The site on this actinomycete nitroreductase posed a mixed chemical problem. It was a largely helical surface of leucines, isoleucines and valines, interrupted by arginines, a tryptophan and a tyrosine. A binder had to cover greasy side chains while accommodating the charges and hydrogen-bonding groups among them.

Target sequence: MNPLRPVAVRIGALPWLPRYSQPIIAVDKTIQRATRGKVTLLAIAGLPSLVLTVKGRKSGVPRSTPLLCVPHDGGWLVVGSNWGHPKAPSWAINLRAADQAQVLYDGHEHAVSVRIAEGDERARLWQVLLQTWPNYALYAKRTDRVLPVFVLTSLES

Starting minibinder, 63 residues: QESEEERELRRRIVVPAAFVFLRQVKENGSKDEQREAIAIFKDLFAIFGDDAAIEIIDEYEEQ

Computed backbone of the complex, before any changes:
């Protein structure tokens, strides 16, 4: 087990962390530029991540967001948690409205279809997600919003 | 199984990144937020055996 993963979990649990999201993202982008996308803060902690690109719902402009993900059944799971903030993150709002998106994972680009897990499937996938990032349980308690579990499936041709 | 070179590369990225973040918290955060960040980063630096970084962060705690 990567000894940095528990540290990342402690940081991600801080209730005040979202106030510093912009500096954290800026540092992560600097690291990615300096390493040509080979290194991210999540990768350093041994956590799986992807870069999601999805068009803005109103603008139509593609937006790219680095996200923690969980590889699952040949695809990826991502959660629109926003650390439990009552407002959904912009990428999740856009992804809910999208039929397709782009995923950069492990240096490779994938076109993906998008769906939201419901019912018994969501319950099973939630347990899979908690194995990688237990803070999702904490975030769910911070809000009345049901945190969407997105299932991203590759559209290989 | 991480090589010593991969571990050292991670240290060279993580330690400066932690101090950039800590400076933001020092300038903009409450004393409680600063103490929480310092405690976490001391444990992080100890994972790498970075005694110099630990010494520097101890000075942050005393302010």

All structures and binding outcomes here were computed, and none was checked by experiment. Each trial modified the parent, meaning the best design up to that point. Substitutions always refer to the binder, whose first two helices faced the target.

## Trial 1

The first variant was p.Gln24Leu + p.Val25Trp + p.Glu33Ile. Gln24 had rested on target Tyr20 and Pro23, and Val25 on target Trp16 and Tyr20. Glu33 had touched target Trp16, paired with Arg19 and hydrogen-bonded to Tyr20.

With these substitutions, the binder was expected to bind far less tightly. No reliable pose emerged. Crowding by the new tryptophan and loss of the carboxylate were both plausible causes.

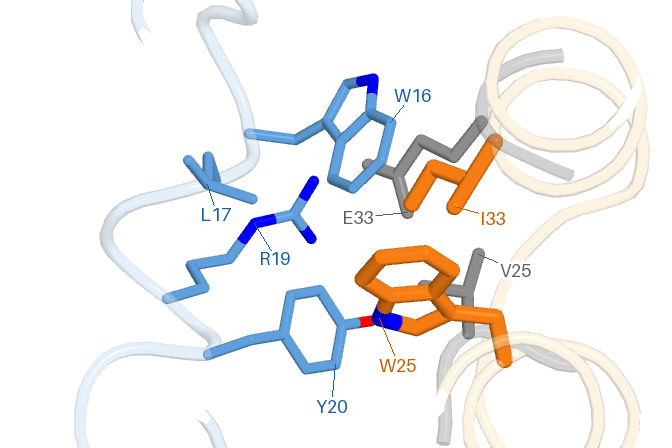
p.Glu33Ile + p.Val25Trp near target Trp16, Leu17, Arg19 and Tyr20, with old side chains gray, new ones orange and target residues blue. Dashes in these pictures mark polar contacts in a single prediction; some don't hold up in repeat predictions, and the text doesn't count them.

## Trial 2

In p.Glu33Lys + p.Ile47Asp + p.Phe48Asn, the same glutamate changed along with two residues further down helix 2. Both had contacted target Leu4, and Ile47 also Pro3.

Binding was predicted to drop steeply, and the complex could not be modelled with confidence. Lysine may have repelled target Arg19, while two polar groups were probably poor cover for a hydrophobic patch.

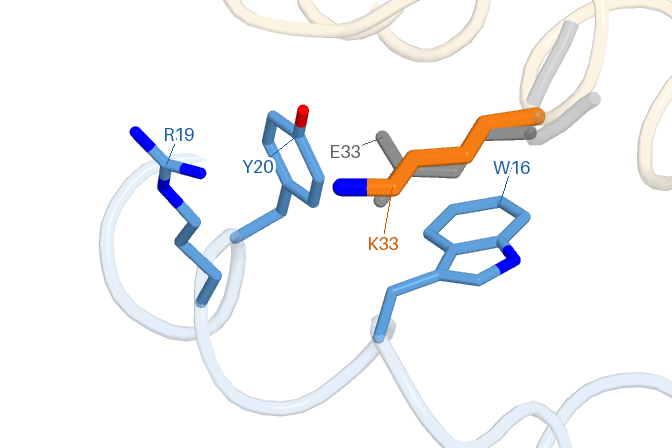
p.Glu33Lys beside target Trp16, Arg19 and Tyr20.

## Trial 3

Next came p.Phe21Tyr + p.Asn28Tyr + p.Gly29Ser. Phe21, in helix 1, had nestled among target Trp16, Leu17, Tyr20 and Ile24. Asn28 had grazed target Tyr20, to which the loop residue Gly29 made a backbone hydrogen bond.

Against the parent, this was predicted to be a much poorer binder, with no trustworthy placement. Burying a hydroxyl at position 21 may have been costly, as may giving the loop glycine a side chain.

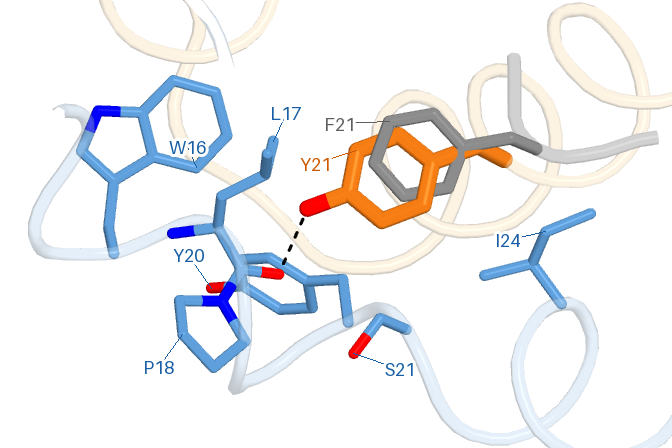
p.Phe21Tyr among target Trp16, Leu17, Tyr20 and Ile24.

## Trial 4

Helix 2 received p.Glu33Arg + p.Ala39Phe + p.Ile47Phe. Glu33 had engaged target Trp16, Arg19 and Tyr20, Ala39 had brushed target Arg10, and Ile47 had covered target Pro3 and Leu4.

The computed outcome was strongly negative for binding, and the pose was uncertain. Arginine, like lysine, presumably suited the neighborhood of target Arg19 badly, though either added ring could have contributed.

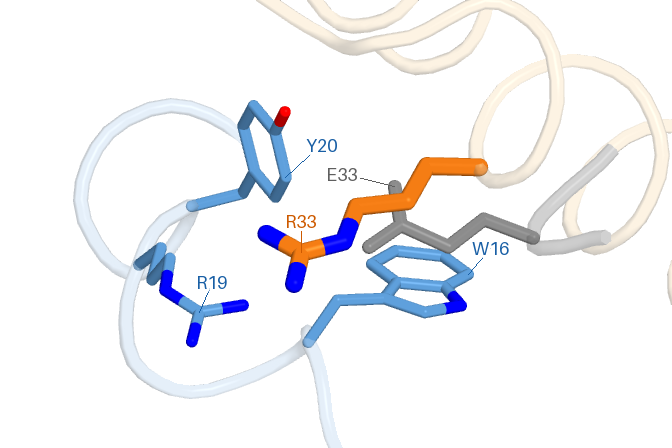
p.Glu33Arg beside target Trp16, Arg19 and Tyr20.

## Trial 5

This trial combined p.Phe21Ala + p.Glu36Asp + p.Ala37Val. Phe21 had filled its hydrophobic niche, Glu36 had lain against target Leu14 and hydrogen-bonded to Trp16, and Ala37 had just reached that tryptophan.

The variant's predicted affinity was far lower than the parent's. Asp36 kept the hydrogen bond and Val37 met target Trp16, but Ala21 held no lasting contact, and binder Val20 and Gln24 lost theirs too. Removing the ring probably loosened this stretch of helix 1.

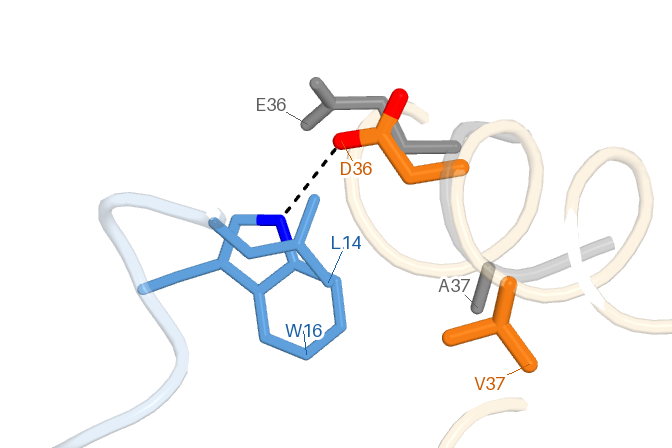
p.Glu36Asp + p.Ala37Val with target Leu14 and Trp16.

## Trial 6

The substitutions were p.Arg10Tyr + p.Val14Leu + p.Leu44Met. Binder Arg10 and Val14, a turn apart on helix 1, had both leaned on target Ile44. Binder Leu44 had touched target Val7.

With these, the binder was expected to bind more tightly, and it became the parent. Tyr10 and Met44 kept their predecessors' partners, while binder Leu14 now reached target Leu4 as well as Ile44. Fuller nonpolar coverage was a likely explanation, although no single substitution could be credited.

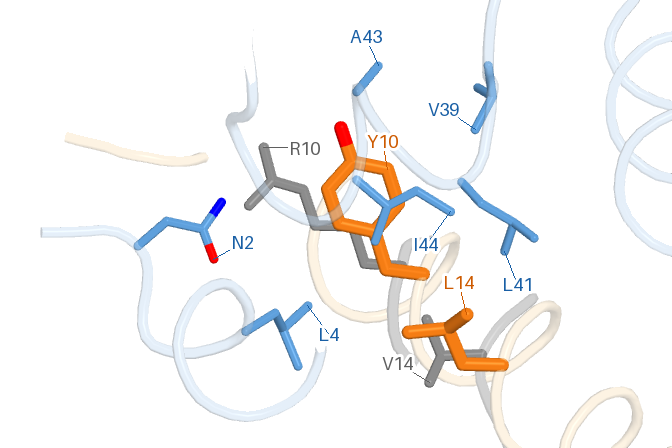
p.Arg10Tyr + p.Val14Leu near target Leu4, Val39, Leu41 and Ile44.

## Trial 7

In p.Glu2Leu + p.Val20Tyr + p.Gln24Leu, Glu2 had lacked a stable partner, binder Val20 had skimmed target Val27, and Gln24 had contacted target Tyr20 and Pro23.

Binding was predicted to stay about flat, so the parent was kept. Leu2 found target Pro3, the new tyrosine settled on target Val27, and Leu24 kept the glutamine's partners. However, binder Tyr10 left target Ile44, and Glu33 lost its hydrogen bond to target Tyr20. Gains and losses may have cancelled.

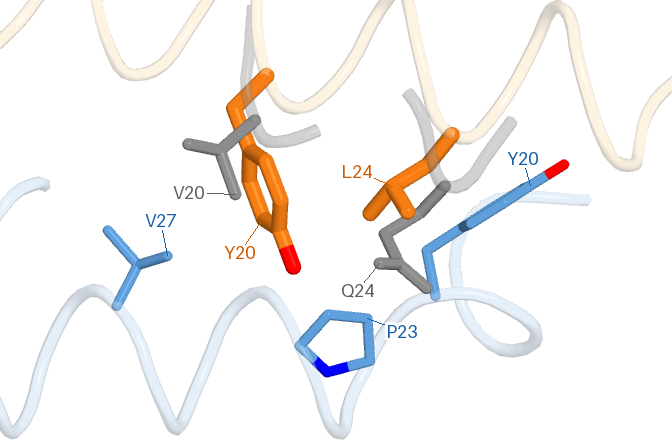
p.Gln24Leu + p.Val20Tyr facing target Tyr20, Pro23 and Val27.

## Trial 8

The variant p.Val25Ile + p.Glu33Ile + p.Glu36Ala altered three neighbors of target Trp16. Val25 had also touched target Tyr20, and the glutamates had hydrogen-bonded to target Tyr20 and Trp16 respectively, with Glu33 also pairing with Arg19.

Against the parent, a much poorer binder was predicted, and no convincing complex formed. Removing both carboxylates probably left the target's polar groups here without partners.

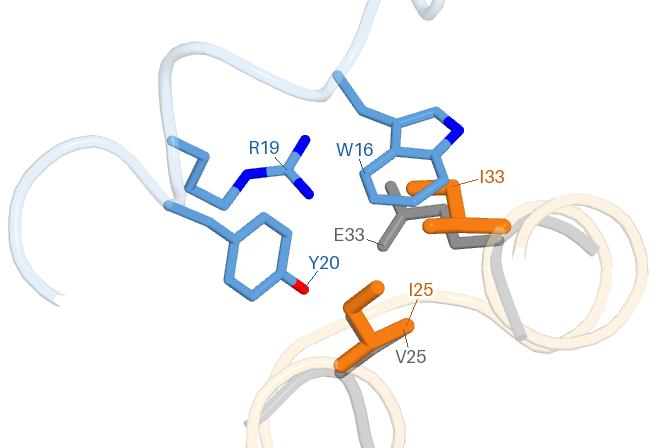
p.Glu33Ile + p.Val25Ile, laid onto the earlier design's pose, with target Trp16, Arg19 and Tyr20.

## Trial 9

Here the change was p.Gln1Ser + p.Tyr10Phe + p.Val20Tyr. Gln1 had made no lasting contact, Tyr10 had sat on target Ile44, and Val20 had lightly touched target Val27.

The computed outcome was positive for binding, and all three were carried forward. Ser1 stayed free, Phe10 remained on target Ile44, and binder Tyr20 spanned target Pro23 and Val27. Since that tyrosine had brought no net gain in trial 7, shedding the hydroxyl at position 10 may have mattered, or the combination may have.

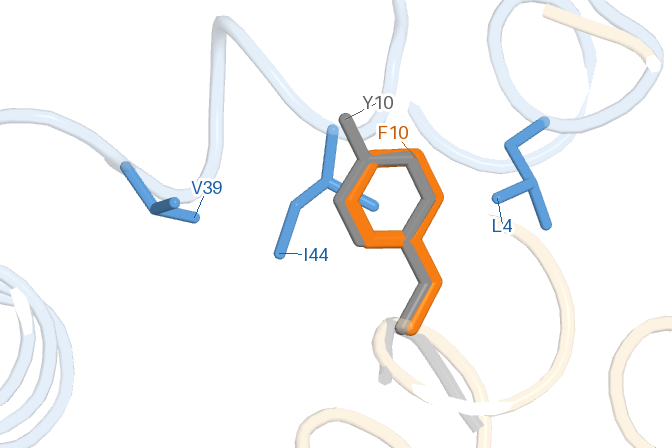
p.Tyr10Phe near target Leu4, Val39 and Ile44.

## Trial 10

The new parent received p.Ala17Met + p.Gln24Glu + p.Glu33Ile. Ala17 had grazed target Val27, and Gln24 had rested on target Tyr20 and Pro23. Glu33 still touched target Trp16 and hydrogen-bonded to Tyr20, but no longer paired with Arg19.

Predicted affinity was far below the parent's, with no dependable pose. Glu33 was again a suspect, for more than its salt bridge, though extra bulk at 17 or charge at 24 could also have hurt.

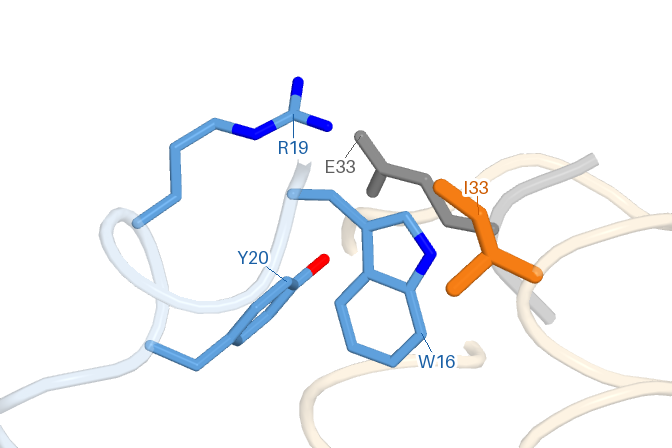
p.Glu33Ile beside target Trp16, Arg19 and Tyr20.

## Trial 11

This trial was p.Glu2Leu + p.Tyr20Ile + p.Gln24Leu. Glu2 had been unengaged, binder Tyr20 had covered target Pro23 and Val27, and Gln24 had met target Tyr20 and Pro23.

The binder was expected to bind about as tightly as the parent, which stayed. Leu2 reached target Pro3 and Leu4, and Leu24 kept its partners. Ile20 disengaged, and the hydrogen bonds from Gly29 and Glu33 to target Tyr20 vanished. Apparently those contacts were dispensable, or the new N-terminal packing compensated.

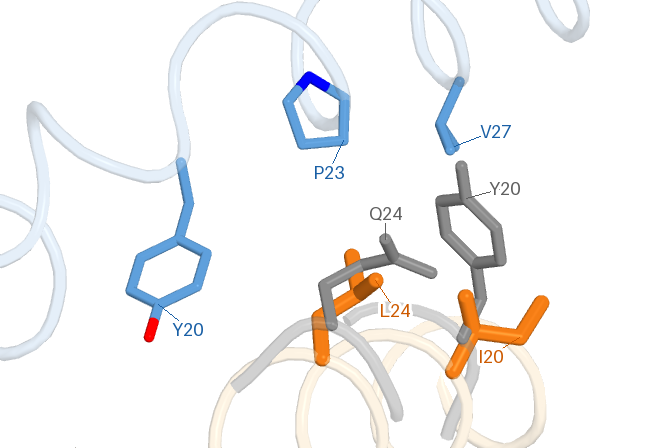
p.Gln24Leu + p.Tyr20Ile facing target Tyr20, Pro23 and Val27.

## Trial 12

In p.Glu33Ala + p.Glu36Met + p.Ile47Ser, the glutamates had hydrogen-bonded to target Tyr20 and Trp16 respectively, and Ile47 had lain over target Pro3 and Leu4.

Binding was predicted to fall sharply, leaving the binder without a credible position. Both ends of its helix 2 contact surface had probably weakened, one losing polar partners and the other hydrophobic cover.

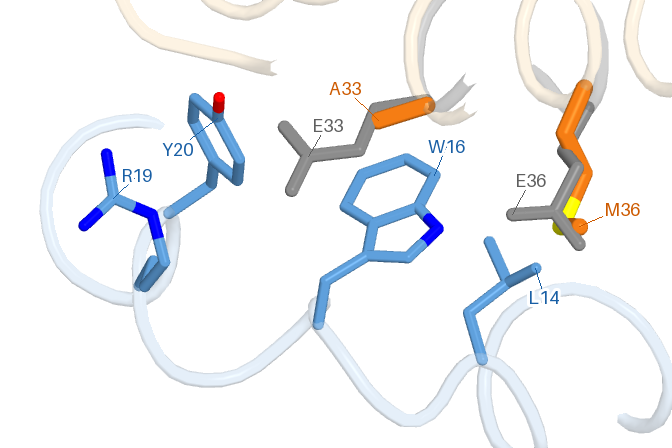
p.Glu33Ala + p.Glu36Met, laid onto the earlier design's pose, with target Leu14, Trp16, Arg19 and Tyr20.

## Trial 13

Next was p.Ile13Phe + p.Glu36Val + p.Ile40Leu. Ile13 had fitted against target Ile31 and Ile44, Glu36 against target Leu14 and Trp16, and Ile40 against target Arg10, Ile11 and Leu14.

Compared with the parent, this was predicted to be a far poorer binder, and its docking was unresolved. Valine could not hydrogen-bond to target Trp16, and either reshaped hydrophobic residue may have fitted badly.

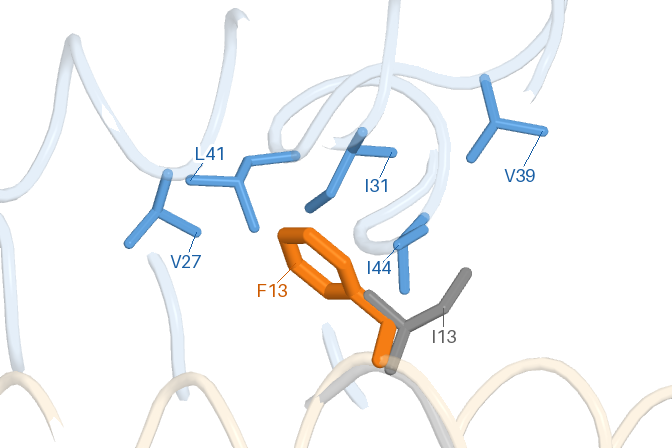
p.Ile13Phe, laid onto the earlier design's pose, with target Val27, Ile31, Val39, Leu41 and Ile44.

## Trial 14

Three helix 1 rings changed in p.Phe10Tyr + p.Tyr20Val + p.Phe21Met. Phe10 had touched target Ile44, binder Tyr20 target Pro23 and Val27, and Phe21 target Trp16, Leu17, Tyr20 and Ile24.

The computed outcome was heavily negative for binding. Tyr10 disengaged, Val20 shifted to target Ile24, and Met21 kept its partners except target Tyr20. The first two substitutions merely restored an earlier parent's residues, so suspicion fell on methionine, a flexible stand-in for a flat ring.

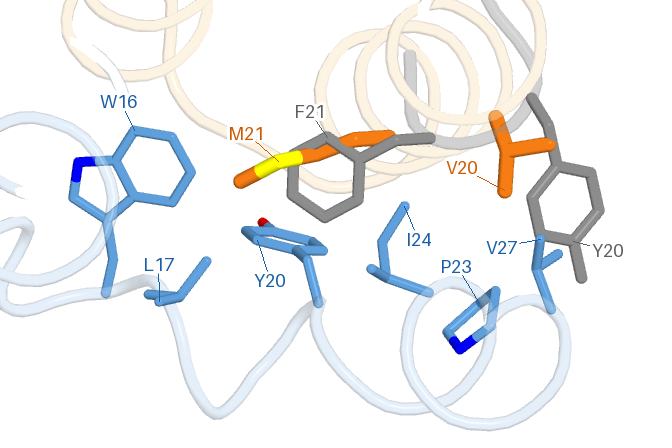
p.Phe21Met + p.Tyr20Val near target Trp16, Leu17, Tyr20, Pro23, Ile24 and Val27.

## Trial 15

In p.Leu14Phe + p.Phe21Leu + p.Ala37Met, binder Leu14 had bridged target Leu4 and Ile44, Phe21 had occupied its niche, and Ala37 had rested on target Trp16.

The variant's modelled affinity was much lower than the parent's. Phe14 traded target Leu4 for Leu41, and Met37 stayed on target Trp16. Leu21 touched only target Pro23 and Ile24, abandoning Trp16, Leu17 and Tyr20, which suggested that hydrophobicity alone could not replace the ring.

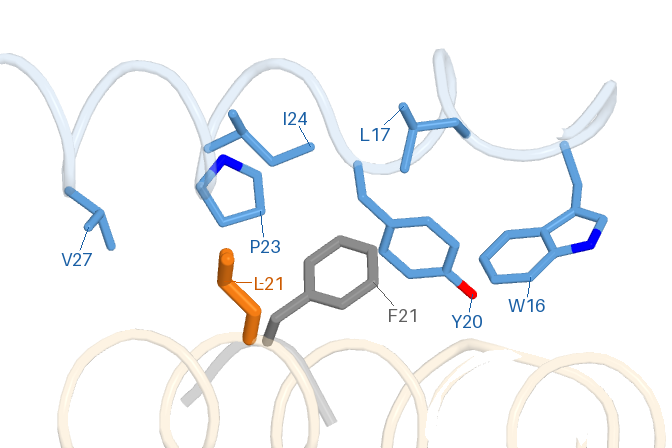
p.Phe21Leu near target Trp16, Leu17, Tyr20, Pro23, Ile24 and Val27.

## Trial 16

The substitutions were p.Leu14Gly + p.Tyr20Ile + p.Glu27Lys. Binder Leu14 had contacted target Leu4 and Ile44, binder Tyr20 had covered target Pro23 and Val27, and Glu27 had had no regular partner.

With these, the binder was expected to bind less tightly. Gly14 scarcely reached target Ile44, Ile20 kept only target Val27, and Lys27 stayed free. Reduced packing and glycine's tendency to destabilize helices were plausible reasons.

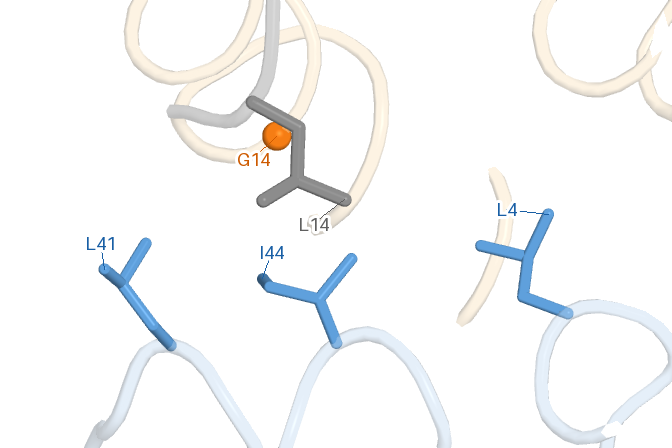
p.Leu14Gly near target Leu4, Leu41 and Ile44.

## Trial 17

This variant was p.Leu14Gly + p.Ala37Glu + p.Asp43Glu. Binder Leu14 had touched target Leu4 and Ile44, Ala37 had sat against target Trp16, and Asp43 had formed a salt bridge with target Arg10.

Binding was predicted to go down steeply, and no pose was secure. The fall exceeded that of the previous glycine variant, hinting that charge against the tryptophan, or a longer salt-bridge partner, added to the cost.

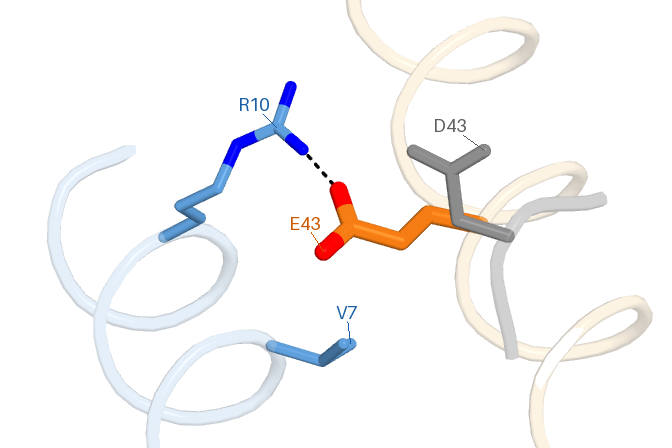
p.Asp43Glu beside target Val7 and Arg10.

## Trial 18

In p.Phe10His + p.Leu14Ala + p.Phe48Tyr, Phe10 and binder Leu14 had shared target Ile44, while Leu14 and Phe48 had shared target Leu4.

Against the parent, predicted binding was essentially unchanged, and the parent was kept. His10 moved to target Leu4, Tyr48 stayed on it, and Ala14 only brushed target Ile44. Binder Leu9 and Ile13 picked up target Val39. This region seemed able to repack, and alanine, unlike glycine, would have supported the helix.

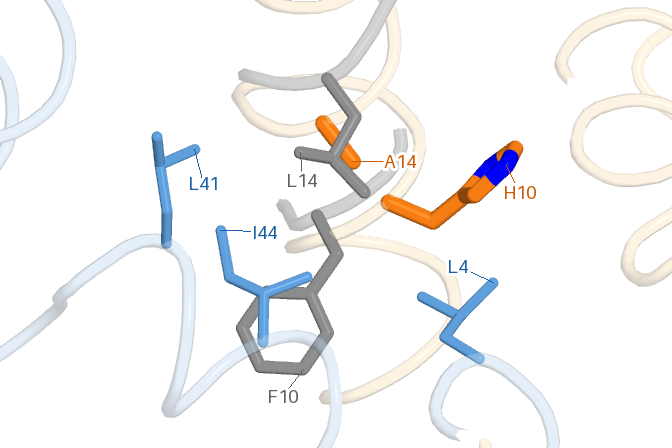
p.Leu14Ala + p.Phe10His near target Leu4, Leu41 and Ile44.

## What the predictions favored

The best design came from trial 9 and differed from the start by p.Gln1Ser + p.Arg10Phe + p.Val14Leu + p.Val20Tyr + p.Leu44Met. It was predicted to bind better than the start, with a confidently modelled interface.

Final sequence: SESEEERELFRRILVPAAFYFLRQVKENGSKDEQREAIAIFKDMFAIFGDDAAIEIIDEYEEQ

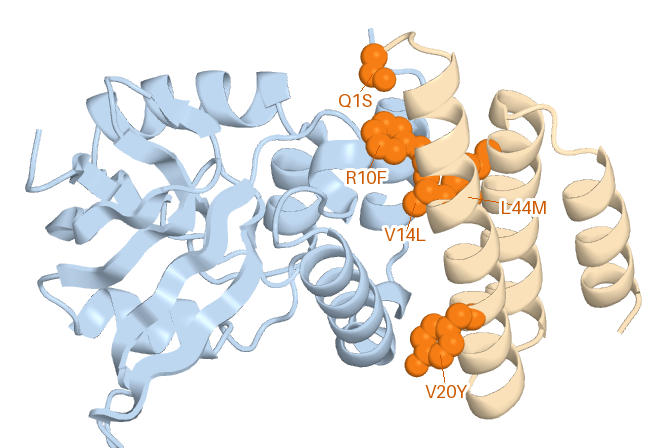
The whole final complex, with the target pale blue, the binder pale orange and side chains that differ from the start as orange spheres.

Because substitutions always came in threes, these preferences were inferences. The predictions favored phenylalanine at binder position 21, among target Trp16, Leu17, Tyr20 and Ile24, and glutamates at 33 and 36, flanking target Trp16. Every variant that replaced any of them fared far worse, even though Glu33's individual polar contacts could come and go.

Around target Leu4, Val7, Pro23, Val27 and Ile44, the models favored nonpolar cover from binder Phe10, Leu14, Tyr20 and Met44, with some latitude at 10, 14 and 20. Binder Ile13, Val25, Ile40 and Ile47, the loop's Gly29 and the Asp43 salt bridge to target Arg10 were changed only in much poorer variants, so keeping them was the cautious choice.

The predictions argued against glycine at binder position 14, positive charge at 33, small polar residues at 47 and 48, and exchanging either glutamate flanking target Trp16 for a hydrophobic side chain.